Scientist: The target is an anti-sigma factor from Pseudomonadota, possibly just one domain of it: MANEHSELAAAASLLIDEMEGEQGDRHEIWLRLQTILQQIRATGMPVPDDLVRMERLLEEEFARDADAE

The starting design is a 94-residue minibinder: GPEEEARLRTSIFISAIEIILNILMSIINYLSEVIKDPKDKKQLNKAINLVIQIIALLEKLENAKPKKRKKIRKKIRKKVRETIKILKKLLAKQ

Computed backbone of the complex, before any changes:
């Protein structure tokens, strides 16, 4: 009851804190996205398909960059 | 490039704010059922108005030019934090 909704309020606080960053390259964007997805999953809310797709695209980009090196 | 990364940051931001709004509305719906004190109802209405303002800012952000995106995101973050603060205080009274 109050505990459940208090936990949701804390989750919202954690998520908004992750939105603070305004800089960073694609690697930092990917790391933040992973944290955001982990936090969303912890709430039980549906994970937005757009965020999962973005995570996958960045992960594939990093795999290509690692192979090129 | 820099614009591609900026668009990616904005897209992630919008999707994350939409999740946050769902969380805030879940809390608001609960509080609307349990709050009896008129002063607390007024604070709940303030939170609802902030949510409406956040939604309007998200629409502006979707259409914003690059130089305005950072300012709009900052406004949204401030309003989200203010909404959370109000809702946490109301939850503590229940």

How does it sit?

Colleague: Its first helix lies along a largely hydrophobic stretch of the target, including Met19, Ile29, Leu33, Ile40 and Leu51. Its third helix covers target Ile16 and brings arginines up to target Asp17, Glu20 and Glu22. All structures and outcomes here are computed, not measured.

Scientist: Is lysine in place of binder Arg77 enhancing, neutral or detrimental for affinity?

Colleague: Detrimental, by prediction. Arginine forms salt bridges with both Glu20 and Glu22 of the target. Lysine keeps the Glu22 bridge and hydrogen-bonds to the backbone of target Met19, but loses Glu20. Arginine's broader charged tip probably spans the two acids better.

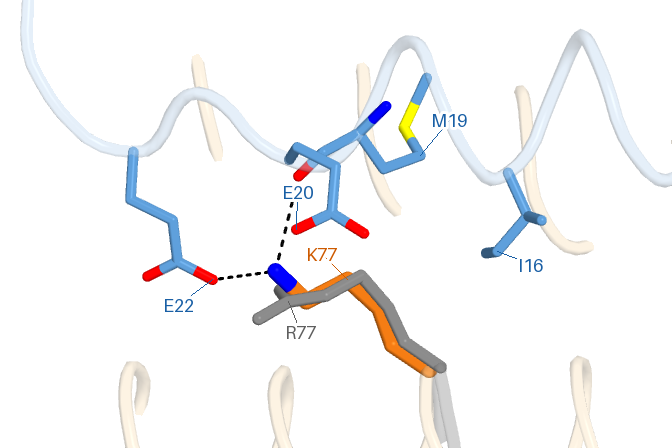
Lysine (orange) in place of binder Arg77 (gray), with target Ile16, Met19, Glu20 and Glu22 in blue. The close-ups each come from a single predicted structure, whose polar contacts are dashed; the description keeps to bonds found in a majority of the models.

Scientist: Does threonine in place of binder Ala16 improve binding?

Colleague: Yes, it is predicted to, and this design becomes the running best. Alanine touches only target Met19, while threonine also reaches target Leu15. Its branched side chain may fill space that alanine leaves empty.

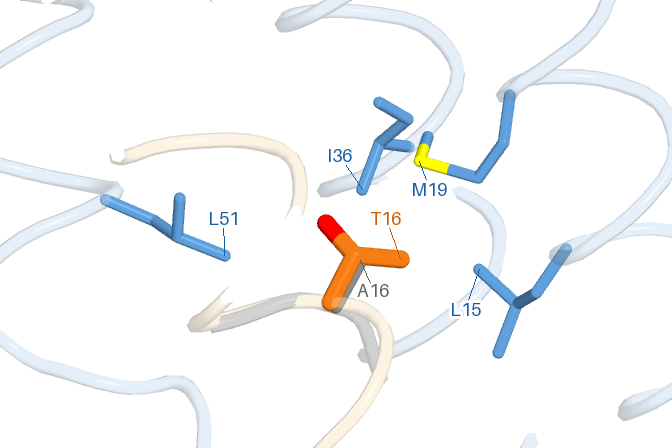
Threonine in place of binder Ala16, with target Leu15, Met19, Ile36 and Leu51.

Scientist: Is the interaction likely to be reinforced by tyrosine in place of binder Ile27?

Colleague: No, it is predicted to be badly undermined. Isoleucine rests against target His5, Leu8 and Ala9. The tyrosine design cannot be placed reliably on the target, so its contacts are unknown. The ring may be too bulky to fit against that helix.

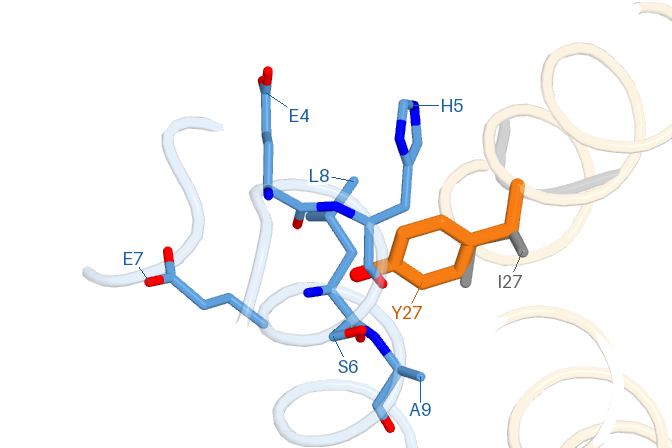
Tyrosine in place of binder Ile27, overlaid on the earlier design's pose, with target His5, Leu8 and Ala9.

Scientist: Say we put isoleucine in place of binder Arg9. Gain, loss or no real change?

Colleague: A predicted gain, so it joins Thr16 in the running best. Arginine's hydrogen bond to the backbone of target Gly24 goes, but isoleucine stays against target Ile29 and adds Gln23. Elsewhere, binder Glu5 gains contacts with target Asp25 and the Arg26 backbone, and binder Thr16 reaches target Ile36. A compact hydrophobic residue may seat the helix better.

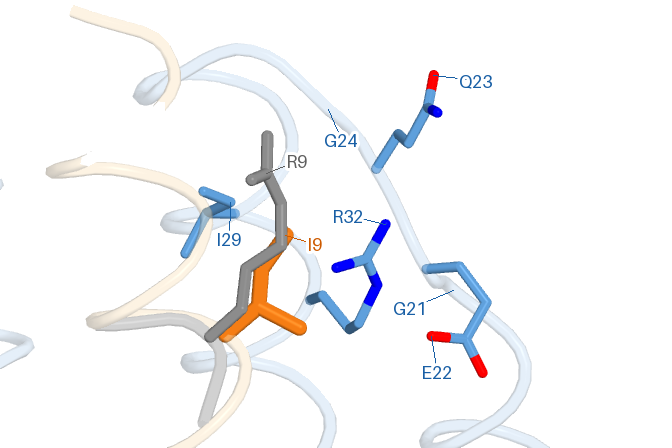
Isoleucine in place of binder Arg9, with target Gln23, Gly24 and Ile29.

Scientist: Imagine the running best with only alanine in place of its Arg81. How would affinity compare?

Colleague: Predicted affinity is lower. Arginine lies against target Ile16 and pairs with target Asp17 and Glu20, whereas alanine makes no lasting contact. Binder Arg77 also loses its bridge to Glu20, suggesting that these charges work as a network.

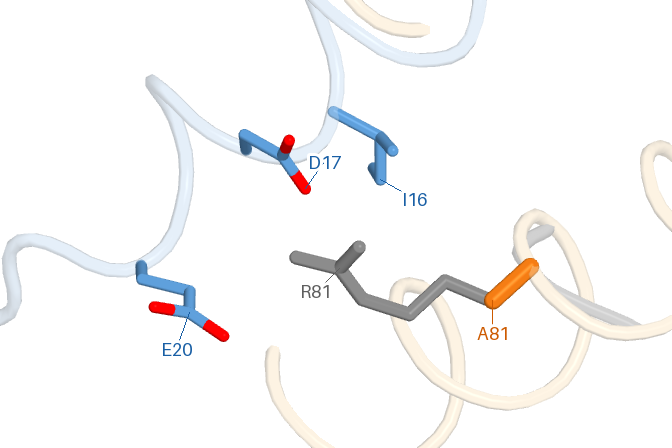
Alanine in place of binder Arg81, with target Ile16, Asp17 and Glu20.

Scientist: How would you classify asparagine in place of binder Ile9?

Colleague: As detrimental to modelled affinity. Asparagine still touches target Ile29 and hydrogen-bonds to target Arg32, but gives up Gln23. As with arginine here, a hydrogen bond seems to be worth less than isoleucine's packing.

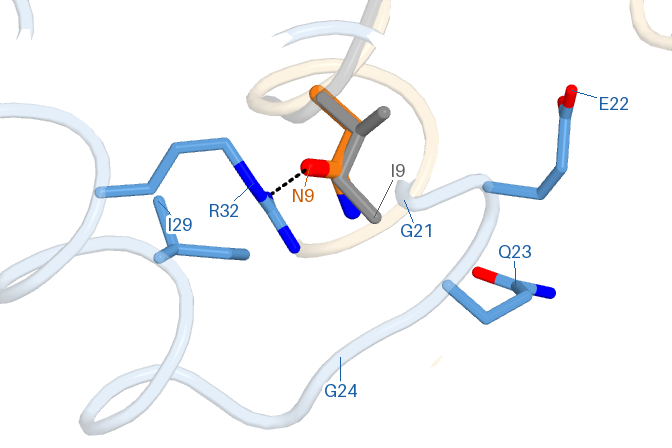
Asparagine in place of binder Ile9, with target Gln23, Ile29 and Arg32.

Scientist: Does tyrosine in place of binder Glu5 improve binding?

Colleague: No, predicted binding is worse. Tyrosine stays against target Arg26 and Ile29 but leaves Asp25, and its backbone hydrogen-bond partner shifts from Arg26 to Gly24. Binder Ile9, Ile12 and Thr16 also lose some packing. The ring may unsettle the helix, and it removes a negative charge beside target Arg26.

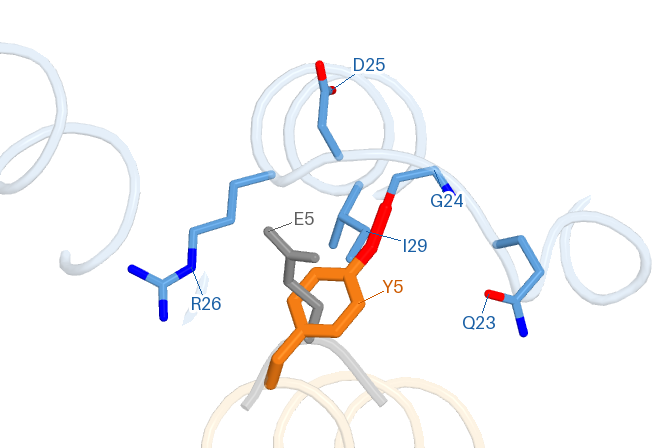
Tyrosine in place of binder Glu5, with target Gly24, Asp25, Arg26 and Ile29.

Scientist: Is valine in place of binder Ile20 likely to reinforce the interaction?

Colleague: No, it is expected to leave it much as it is, so Ile20 stays. The shorter valine keeps target Leu15 and loses target Ile16. That may matter little because the binder's third helix also covers Ile16.

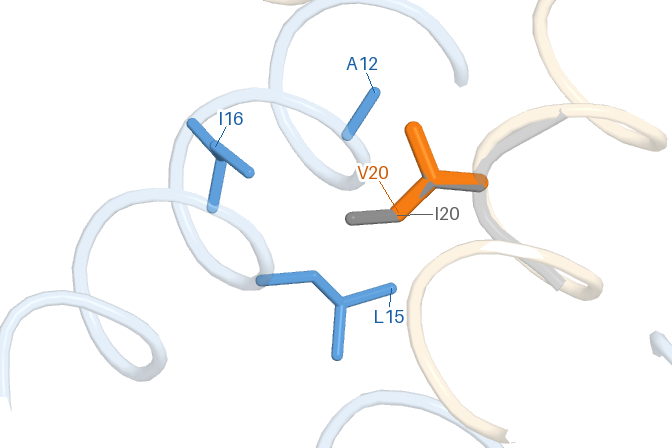
Valine in place of binder Ile20, with target Ala12, Leu15 and Ile16.

Scientist: Suppose we put histidine in place of binder Ser15. Gain, loss or neither?

Colleague: No real change in computed binding, and Ser15 stays. Both residues touch target Leu51, and histidine adds packing and a hydrogen bond with target Asp50. The cost of stripping water from those polar groups may cancel the benefit.

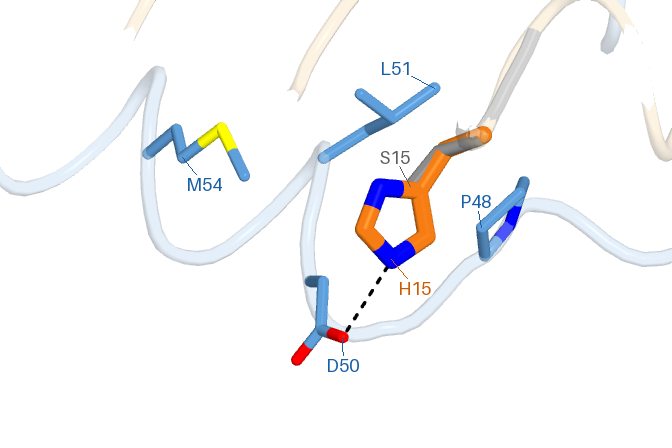
Histidine in place of binder Ser15, with target Asp50 and Leu51.

Scientist: Picture a design differing from the running best only by glutamate in place of Arg77. How does it compare?

Colleague: Its expected affinity is lower. Glutamate keeps only target Ile16, losing Met19 and the bridges to Glu20 and Glu22, which probably repel it. Binder Lys70 picks up a bridge to target Glu22, perhaps softening the loss.

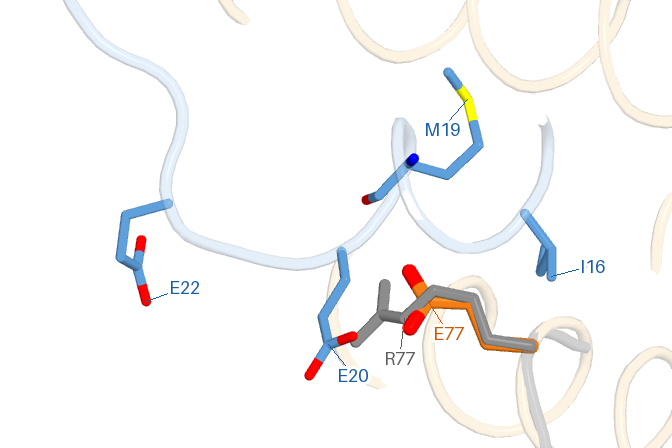
Glutamate in place of binder Arg77, with target Ile16, Met19, Glu20 and Glu22.

Scientist: Classify lysine in place of binder Arg73: enhancing, neutral or detrimental?

Colleague: Detrimental in the predictions. Either residue forms a salt bridge with target Glu22, so the local contacts don't explain it. Farther away, binder Glu5 loses its contacts with target Asp25 and the Arg26 backbone.

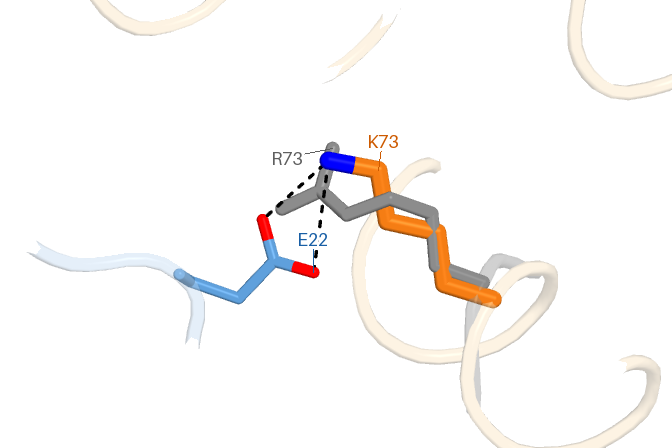
Lysine in place of binder Arg73, with target Glu22.

Scientist: Does alanine in place of binder Leu8 improve binding?

Colleague: No, modelled binding is far worse. In the running best, leucine leans on target Ile29, while alanine meets target Met54 instead. Binder Ile12 replaces Ser11 against that methionine, and binder Glu4 loses its salt bridge to target Arg26. Leucine's hydrophobic bulk probably holds this end of the helix in position.

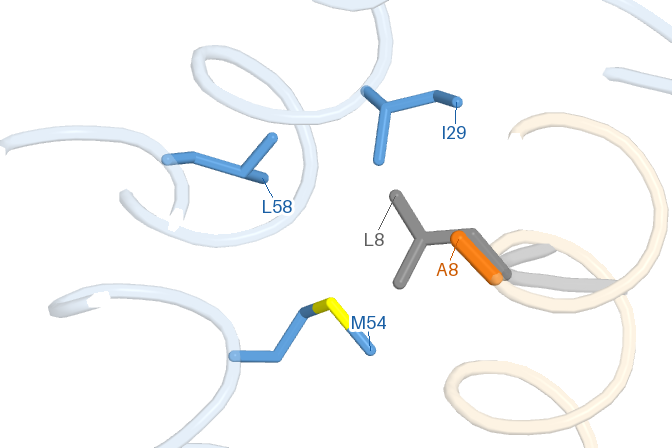
Alanine in place of binder Leu8, with target Ile29, Met54 and Leu58.

Scientist: Would phenylalanine in place of binder Arg77 reinforce the interaction?

Colleague: No, it is expected to undermine it severely. The ring still lies against target Ile16, Met19 and Glu20, but cannot form salt bridges, and binder Glu4 and Glu5 lose polar contacts with target Arg26. Packing alone apparently cannot replace arginine's pairing with both glutamates, though the contacts don't clearly show why this fares worse than reversing the charge.

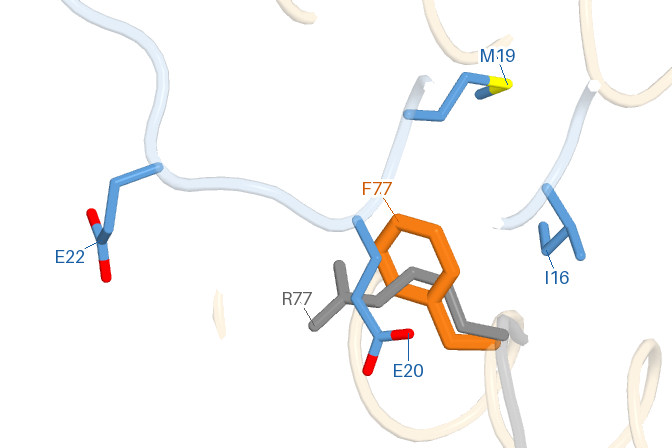
Phenylalanine in place of binder Arg77, with target Ile16, Met19, Glu20 and Glu22.

Scientist: Say we engineer aspartate in place of binder Phe13. Gain, loss or no real change?

Colleague: A predicted loss. Both touch target Met19, but a small charged group is probably a poorer partner for methionine than an aromatic ring. Some packing appears elsewhere, while binder Thr16 loses target Ile36 and binder Lys88 loses its hydrogen bond to target Ser13.

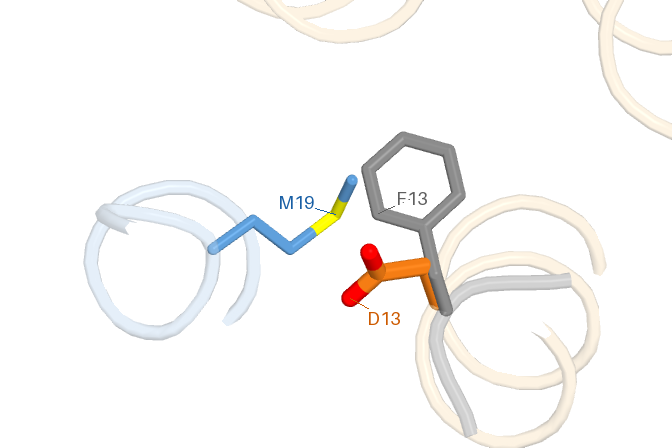
Aspartate in place of binder Phe13, with target Met19.

Scientist: Imagine the running best with just aspartate in place of its Asn22. How would affinity compare?

Colleague: Computed affinity is comparable, and Asn22 stays. The two are similar in shape and both rest against target Met45, so that contact seems to tolerate the added charge.

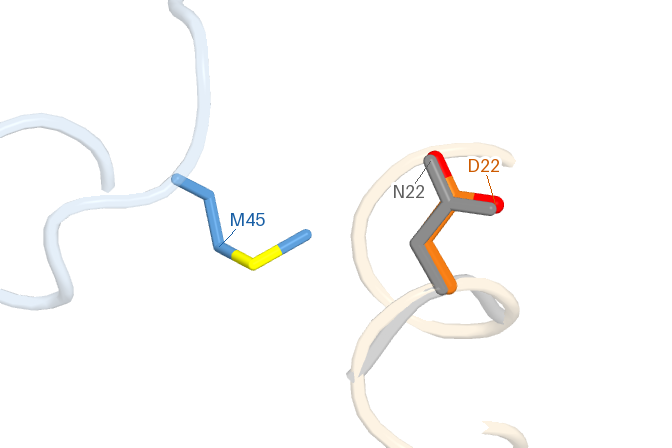
Aspartate in place of binder Asn22, with target Met45.

Scientist: Is valine in place of binder Ile19 enhancing, neutral or detrimental?

Colleague: Enhancing, by prediction, so it enters the running best. Both residues sit against target Ile40 and Pro48, leaving the gain unexplained by contacts. The smaller side chain may simply fit with less strain.

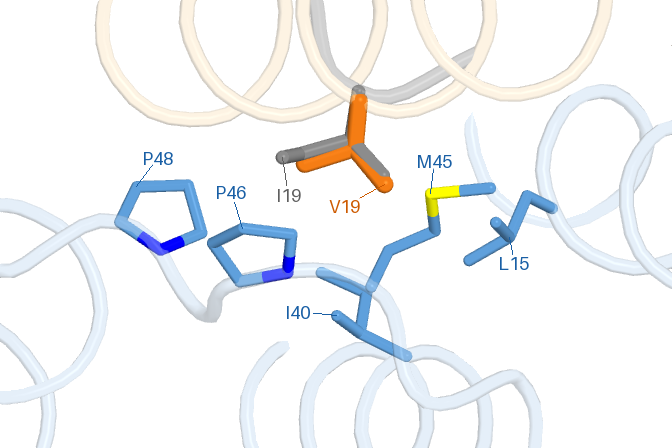
Valine in place of binder Ile19, with target Ile40, Met45 and Pro48.

Scientist: Which design is best overall?

Colleague: The one carrying Ile9, Thr16 and Val19, which is predicted to bind far better than the start, with a confidently modelled interface: GPEEEARLITSIFISTIEVILNILMSIINYLSEVIKDPKDKKQLNKAINLVIQIIALLEKLENAKPKKRKKIRKKIRKKVRETIKILKKLLAKQ

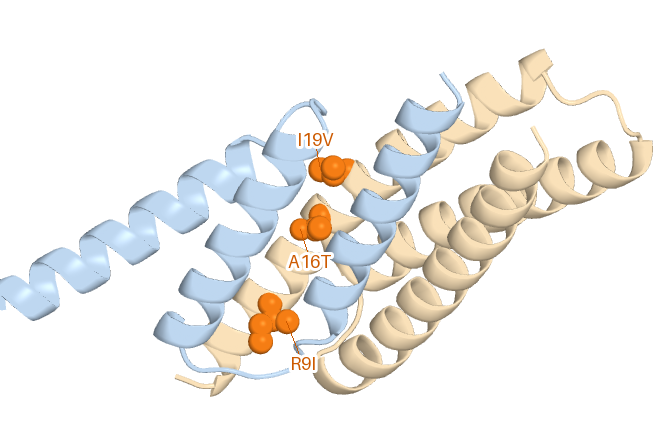
The final complex, with the target pale blue, the binder pale orange, and binder Ile9, Thr16 and Val19 as orange spheres.

Scientist: So what does this target want from a binder?

Colleague: Along the binder's first helix, the predictions favor closely sized, mostly hydrophobic side chains. That means Leu8 and Ile9 against target Ile29, Phe13 and Thr16 against target Met19, Val19 against target Ile40 and Pro48, and Ile27 against target His5, Leu8 and Ala9. They also favor complementary charges, with binder Glu5 beside target Arg26, and binder Arg73, Arg77 and Arg81 facing the target's Asp17, Glu20 and Glu22.

On the binder, they argue against alanine at 8 or 81, tyrosine at 5 or 27, arginine or asparagine at 9, and aspartate at 13. Glutamate and phenylalanine fare poorly at 77, and even lysine falls short there and at 73. The swaps tried at 15, 20 and 22 are tolerated but bring no predicted gain.